Scientist: The target is the putative uridine kinase C227.14 from Schizosaccharomyces pombe, and the binder is a nanobody.

Target: MALQVDAPDVSSYDELYNRAVELLKHQQRVLIGLAGGPGSGKSTLCAILAKAWNERFGSEIVKIIPMDGFHYSLEELDRFDNPEKARALRGAEWTFDADLFYSLVRLMKKITDRELYAPSFDHAIGDPVVDDICVEPKNRILIFEGNYLLLNKPPWSDACKLYDIKAYLPVEHSVARARVAHRHLVSGLCATEEEAIERTDRNDMINLTFVEKNMVTPDIVLQQLRLKTVKTSSL

Starting design: QWQLVESGGGLVQAGGSLRLSCTASGFTFSRYYMGWYRQTAGNEREWVAFITWGGKTTYADSVKGRFTISRDNAKNTVYLQMNSLKPEDTAVYYCAAIRYETGSFDYWGQGTPVTVSS

A model of the two together, with the target as the first chain:
């Protein structure tokens, strides 16, 4: 008996996949810059695509490098001129180490035959973890994902010159607001729904608007992830 | 502002060893990837070794097993221990910090010459 379940509909992203695979015929590594503001669902989308494309290709050809690992550490933010403001507005563009990010994009484009490392972000600790992501030669498609990857401001805009494909995941503001407020509540960052909404409006929605007003033109505008009904195989 | 100063080069017989040092100032050393490159007369600079800010290392095939890169973040210093040297290793060796500042490229030291005699 076959069961029917809902699964992510990754076929909506076949254009992105096909462009990346076509480039792989001519170069060892393809860099995708995938931007979306807070609440866009970009991290979830990237994880689903990486799983689906790796399965389709038959190897770990895709590696995701989240921009989150490039946050200044809390210790570094404490050295800013106004540390209380820096901590309160963490997630704003200037609270990320953009120079380090660009340097690593350059490195990963240039060196494709050795292991390289990028930082990750540990949400339980609330801080970056050095050398936590290993990029190997078999990882021929690198998806960099984050809020500011397409920002029209150096060095972010210089990194845009290195991406082979610039992708953007738009989100309606009411949807983003609801998603981000819910995430703040569930994660324990905020104790009440009212506190979560207020924090979202004060910080995340400002950052979303900043991205939308200051980005370079993407090569591909992505759709929000949808589900489709599929048959499960009988075991 | 930013300074990288290499030292430790010199003349050595084939099969010998040298230890190169590179001291950095004017920036936070622990947050930058560091590397060693080398250049022979009339050729482009060649990558030799790379070390991440967390201490992970990677080497060019031509030096793997013979050269060791290391760093001492407290002293803002990166090292290149070169063993079993060959005449082909003769070059000017450059320390580099892999970094972008607005309008700037990677930072290089002045270089330290290494000559390996047969």
């Amino acid at each position: 008996m076959a069961l029917q379940v809902d699964a992510p509909d990754v076929s909506s992203y076949d254009e992105l996949y096909n462009r990346a695979v076509e480039l792989l015929k001519h170069q060892q590594r393809v860099l995708i810059g995938l931007a979306g503001g807070p609440g866009s669902g970009k991290s979830t989308l990237c994880a689903i695509l990486a799983k689906a494309w790796n399965e389709r290709f038959g190897s770990e050809i895709v590696k995701i490098i989240p921009m989150d690992g490039f946050h200044y550490s809390l210790e570094e933010l404490d050295r800013f001129d106004n540390p209380e403001k820096a901590r309160a507005l963490r997630g704003a563009e200037w609270t990320f180490d953009a120079d380090l990010f660009y340097s690593l994009v350059r490195l990963m484009k240039k060196i494709t035959d050795r292991e390289l490392y990028a930082p990750s972000f540990d949400h339980a600790i609330g801080d970056p973890v050095v050398d936590d992501i290993c990029v190997e030669p078999k990882n021929r498609i690198l998806i960099f994902e984050g809020n500011y990857l397409l920002l029209n401001k150096p060095p972010w805009s210089d990194a845009c010159k290195l991406y082979d494909i610039k992708a953007y995941l738009p989100v309606e503001h009411s949807v983003a607001r609801a998603r981000v407020a819910h995430r703040h509540l569930v994660s324990g960052l905020c104790a009440t729904e009212e506190e979560a909404i207020e924090r979202t409006d004060r910080n995340d929605m400002i950052n979303l608007t900043f991205v939308e007003k200051n980005m370079v033109t993407p090569d591909i505008v992505l759709q929000q992830l949808r589900l489709k009904t599929v048959k499960t195989s009988s075991l | 502002q930013w300074q990288l100063v290499e030292s430790g080069g010199g003349l050595v017989q084939a099969g010998g060893s040298l230890r190169l040092s590179c001291t950095a100032s004017g920036f936070t050393f622990s947050r930058y990837y560091m590397g060693w490159y080398r250049q022979t007369a009339g050729n482009e600079r060649e990558w030799v070794a790379f070390i991440t800010w967390g201490g992970k290392t990677t080497y060019a095939d031509s030096v793997k097993g013979r050269f060791t890169i290391s760093r001492d973040n407290a002293k803002n210093t990166v090292y290149l221990q070169m063993n079993s040297l060959k005449p082909e290793d003769t070059a000017v060796y450059y320390c580099a910090a892999i970094r972008y500042e607005t309008g700037s490229f990677d930072y290089w030291g002045q270089g330290t010459p290494v000559t390996v005699s047969s």

How does this design sit?

Colleague: It has no reliable placement on the target. All structures and changes in binding here are computed, not measured. Numbering runs sequentially along each chain, without an antibody scheme. Each step is compared with the template, the best design so far.

Scientist: Is binding weaker or stronger with Ala97 to Lys and Tyr100 to Trp, in the binder's CDR3?

Colleague: Weaker, by prediction. The replacements add a positive charge and a larger ring, but neither design is placed well enough for contacts to explain the loss.

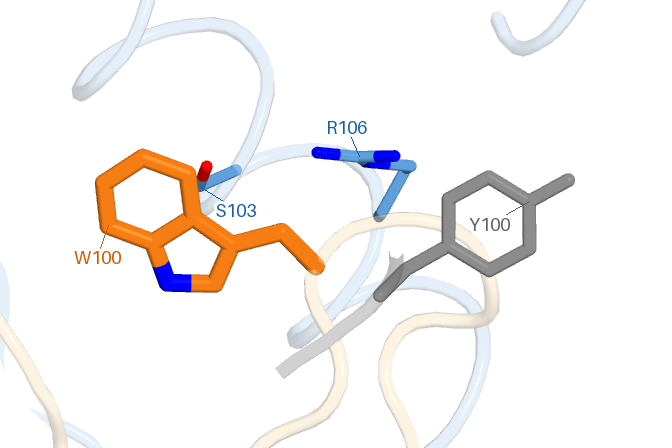
Tyr100 to Trp near target Ser103 and Arg106, with the old binder overlaid on the new pose, old side chain gray, new orange and target residues blue. These views use one predicted model apiece and draw its polar contacts as dashes; only those that persist from model to model count as bonds in the text.

Scientist: What happens with Ala97 to Lys, Glu101 to Gly and Thr102 to Glu?

Colleague: Predicted binding deteriorates. Besides gaining lysine, CDR3 has its acid moved along and may be more flexible, but no dependable interface emerges.

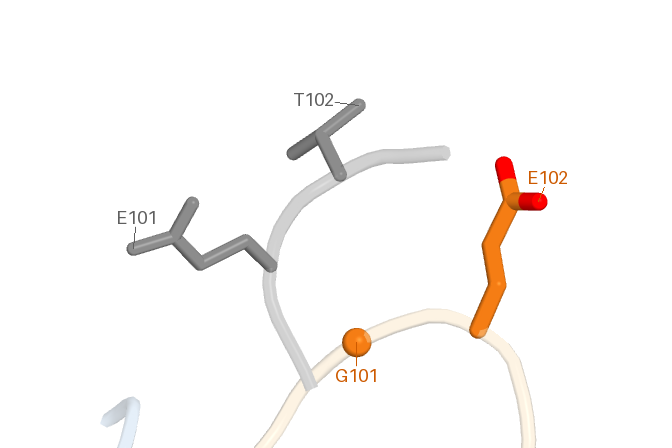
Glu101 to Gly and Thr102 to Glu, overlaid, with no target residue close enough to draw.

Scientist: Is Ala97 to Lys with Arg99 to Tyr worth it?

Colleague: Probably not; binding is predicted to fall. CDR3 has its positive charge relocated and gains a ring, yet its placement stays uncertain.

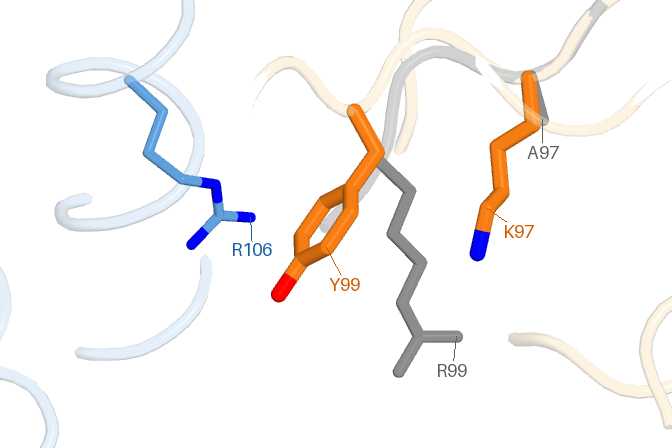
Arg99 to Tyr and Ala97 to Lys, overlaid, with target Arg106.

Scientist: Weaker or stronger with Tyr33 to Leu in CDR1 and Tyr100 to Met?

Colleague: Probably weaker, though the prediction leaves doubt. Both positions lose an aromatic ring and its hydroxyl, with no trustworthy contacts to interpret. The starting design remains the template.

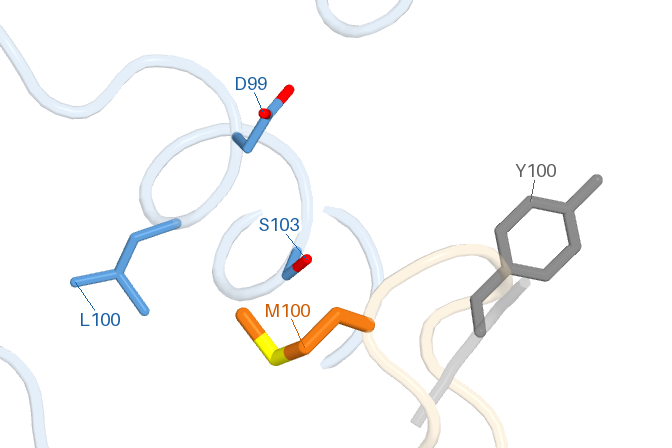
Tyr100 to Met, overlaid, with target Asp99, Leu100 and Ser103.

Scientist: What happens with Phe50 to Tyr in CDR2, plus Ala97 to Lys?

Colleague: Predicted binding improves, and both replacements enter the template. The binder now has a defined pose, with Tyr50 resting against target Arg114 and Leu116 and hydrogen bonding to the backbone of Glu115. Binder Lys97 makes no lasting contact. The added hydroxyl may help anchor the binder, though this step doesn't separate the replacements.

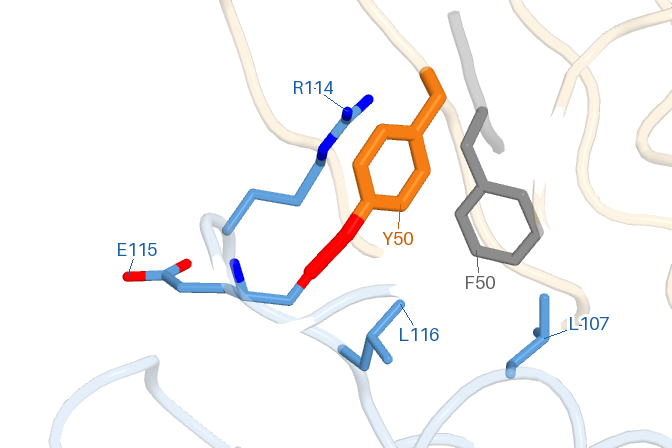
Phe50 to Tyr with target Leu107, Arg114, Glu115 and Leu116.

Scientist: Is Tyr50 to Phe worthwhile alongside Ser104 to Gly in CDR3?

Colleague: No, a large fall in binding is predicted. The pose becomes uncertain. Phenylalanine cannot make the hydrogen bond to target Glu115. Binder Ser104 had no stable contact, but glycine might loosen its loop.

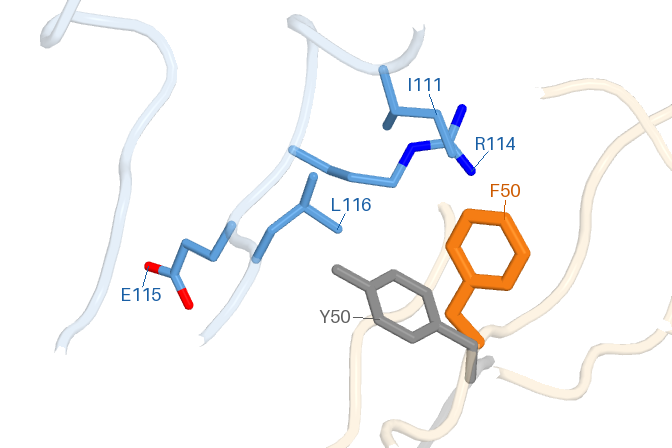
Tyr50 to Phe with target Ile111, Arg114, Glu115 and Leu116.

Scientist: Weaker or stronger with Tyr50 to Phe and, in CDR3, Ile98 to Trp?

Colleague: Much weaker, as modelled, with no clear placement. Binder Ile98 lay against target Leu107, a good hydrophobic match. Tryptophan may be too bulky there, but the lost hydroxyl could also be responsible.

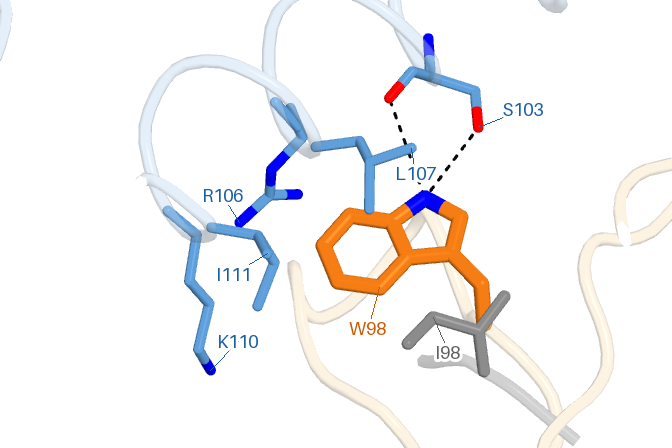
Ile98 to Trp with target Ser103, Arg106, Leu107, Lys110 and Ile111.

Scientist: What happens with Tyr50 to Phe and Arg99 to Glu?

Colleague: Binding is predicted to improve, so the template now carries Phe50, Lys97 and Glu99. Phe50 still leans on target Arg114, without the Leu116 contact or the Glu115 hydrogen bond, so the hydroxyl is dispensable here. Neither residue at binder position 99 steadily touches the target, so contacts don't explain the gain. The charge reversal might favor a useful CDR3 shape.

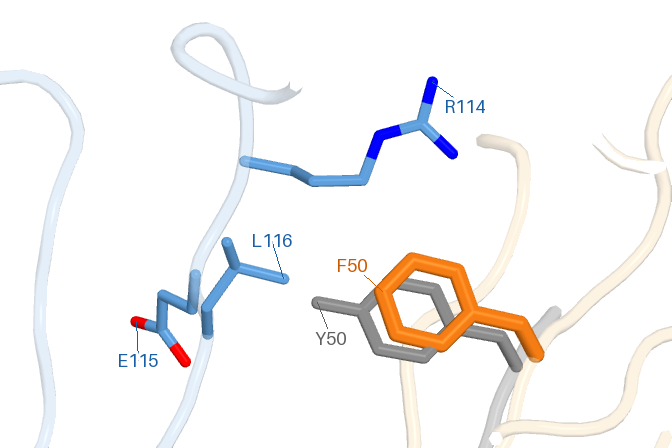
Tyr50 to Phe with target Arg114, Glu115 and Leu116.

Scientist: Are Phe27 to Ser and Thr28 to Ile in CDR1, with Glu99 to Arg, worth making?

Colleague: Probably not; the prediction leans toward weaker binding. Binder positions 27 and 28 make no steady contact before or after. Arg99 forms a salt bridge with target Asp97 and touches target Asp99, but the pose shifts. Binder Arg31 trades its own bridge to Asp97 for a hydrogen bond to the target's His71 backbone. Binder Phe29 gains packing against target Tyr72 and Phe80, while binder Trp53 leaves target Phe70 and Leu100. The new contacts may not repay those lost.

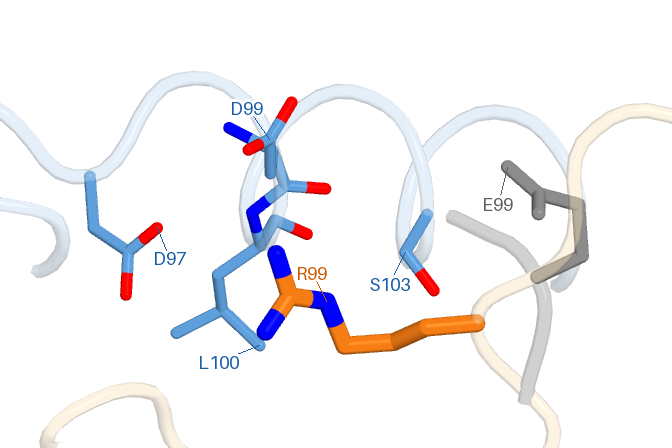
Glu99 to Arg, overlaid, with target Asp97, Asp99, Leu100 and Ser103.

Scientist: Weaker or stronger with Thr52 to Ser in CDR2 and Glu99 to Arg?

Colleague: Far weaker, by prediction, and the pose is unresolved. Thr52 hydrogen bonded to target Asp131. Serine keeps the hydroxyl but lacks the methyl that may orient it. The returning arginine could equally be the cause.

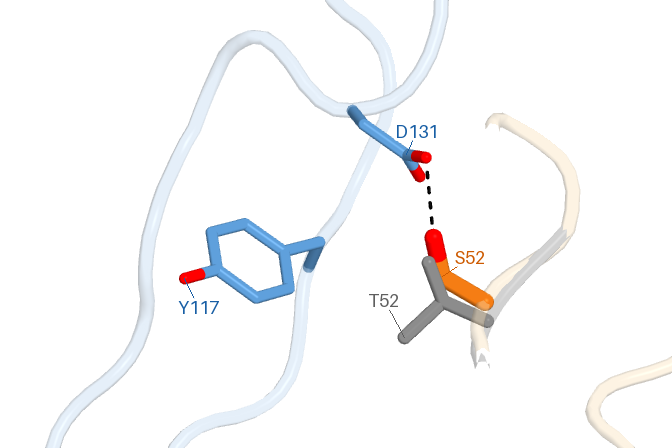
Thr52 to Ser with target Tyr117 and Asp131.

Scientist: What happens with Tyr32 to Asn in CDR1 and Glu99 to Arg?

Colleague: Predicted binding deteriorates sharply, leaving no reliable pose. Neither old side chain had a steady target contact, so the effect may be indirect, perhaps through loop shape.

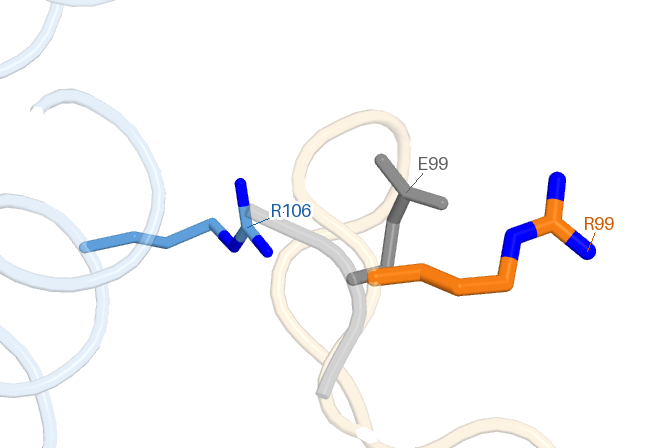
Glu99 to Arg, overlaid, with target Arg106.

Scientist: Is Glu99 to Arg with Gly103 to Tyr, also in CDR3, worth it?

Colleague: No, binding is expected to fall steeply. Gly103 only grazed target Lys110 and Ile111, and the new design has no settled placement. A large ring might crowd that spot, but its effect can't be separated from the arginine's.

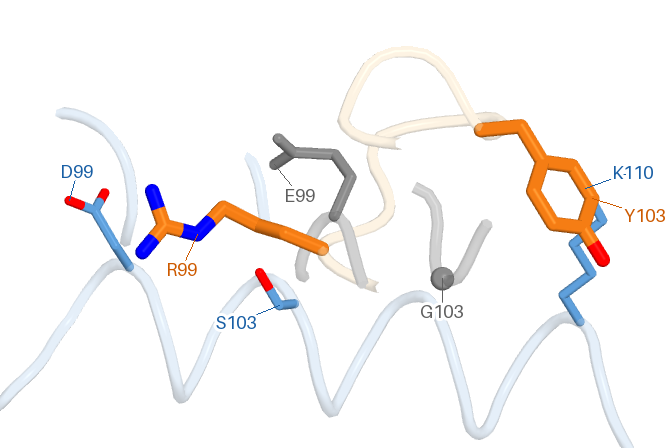
Gly103 to Tyr and Glu99 to Arg, overlaid, with target Asp99, Ser103 and Lys110.

Scientist: Weaker or stronger with Glu99 to His alone?

Colleague: Stronger, by prediction, and His99 joins the template. The gain belongs to this replacement, yet neither side chain holds a target contact. Negative charge is evidently unnecessary. Nor will just any ring do, since the earlier Tyr99 design, otherwise identical, fared worse than the start. Histidine's moderate size and polarity may suit the loop.

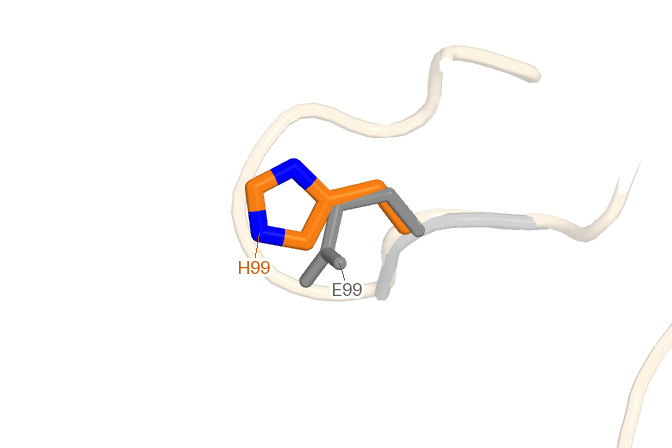
Glu99 to His, with no target residue close enough to draw.

Scientist: What happens with Ile98 to Val and His99 to Arg?

Colleague: Modelled binding deteriorates greatly, and the placement becomes unclear. Valine is a carbon shorter and may reach target Leu107 less well, though the change at binder position 99 could account for the loss.

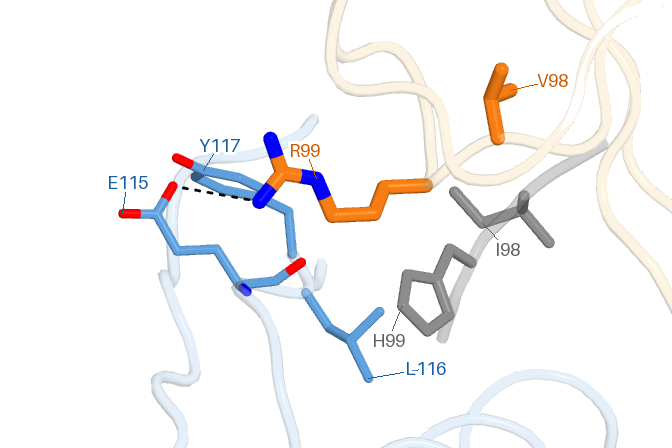
His99 to Arg and Ile98 to Val, overlaid, with target Glu115, Leu116 and Tyr117.

Scientist: Would Ile98 to Tyr with His99 to Arg be worthwhile?

Colleague: No, a large drop in binding is predicted, again without a dependable pose. Tyrosine is bulkier and more polar than isoleucine and may fit target Leu107 poorly, but arginine again confounds the comparison.

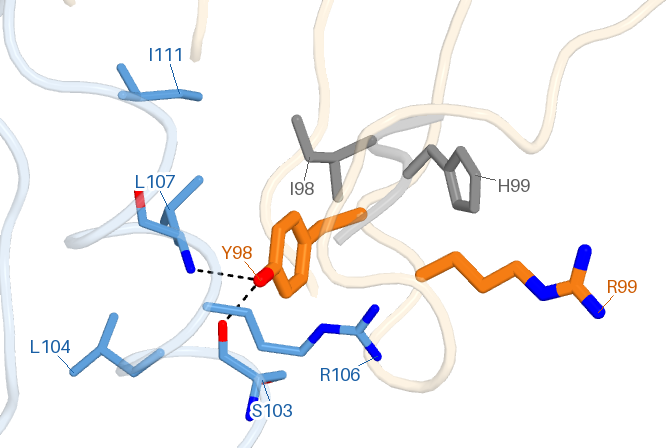
Ile98 to Tyr and His99 to Arg with target Ser103, Leu104, Arg106, Leu107 and Ile111.

Scientist: Which design is best overall?

Colleague: The one differing from the start by Ala97 to Lys and Arg99 to His. Its predicted binding is far better, and its interface is modelled with moderate confidence.

Final design: QWQLVESGGGLVQAGGSLRLSCTASGFTFSRYYMGWYRQTAGNEREWVAFITWGGKTTYADSVKGRFTISRDNAKNTVYLQMNSLKPEDTAVYYCAKIHYETGSFDYWGQGTPVTVSS

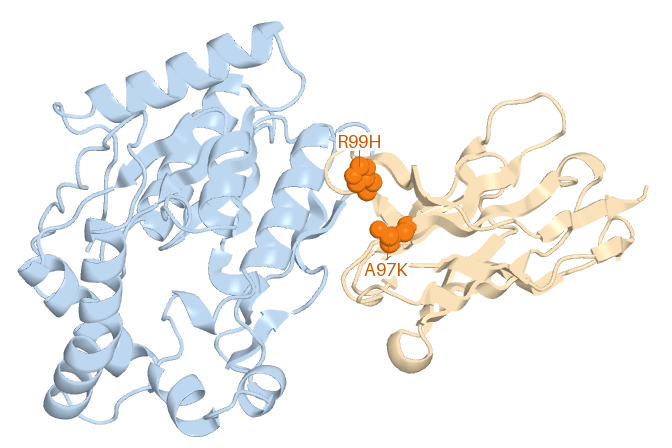
The final complex, target pale blue and binder pale orange, with the changed side chains, Lys97 and His99, as orange spheres.

Scientist: So what does this target want from a binder?

Colleague: The predictions favor aromatic and aliphatic side chains over its helical surface. Binder Trp53 covers target Phe70, Leu100 and Leu104, while binder Tyr33, Ile98 and Tyr100 gather around target Leu107. Nearby, binder Phe50 rests on target Arg114, and binder Lys56 on target Tyr117 and Asp131.

They also favor matched polar partners. Binder Arg31 forms a salt bridge with target Asp97, as binder Glu101 does with target Arg106. Binder Thr52 and the backbones of Gly54 and Gly55 hydrogen bond to target Asp131, and binder Tyr33 to the target's Tyr117 backbone.

Behind those contacts, they favor histidine at binder position 99, then glutamate, alongside Lys97, whose own effect is never isolated. They disfavor Tyr99, and Arg99 paired with Phe50, although arginine is tolerated with Tyr50. Keeping the binder's Thr52, Ile98 and small Gly103 looks prudent, but the evidence is weaker, because every design replacing them also carries that unfavorable pair.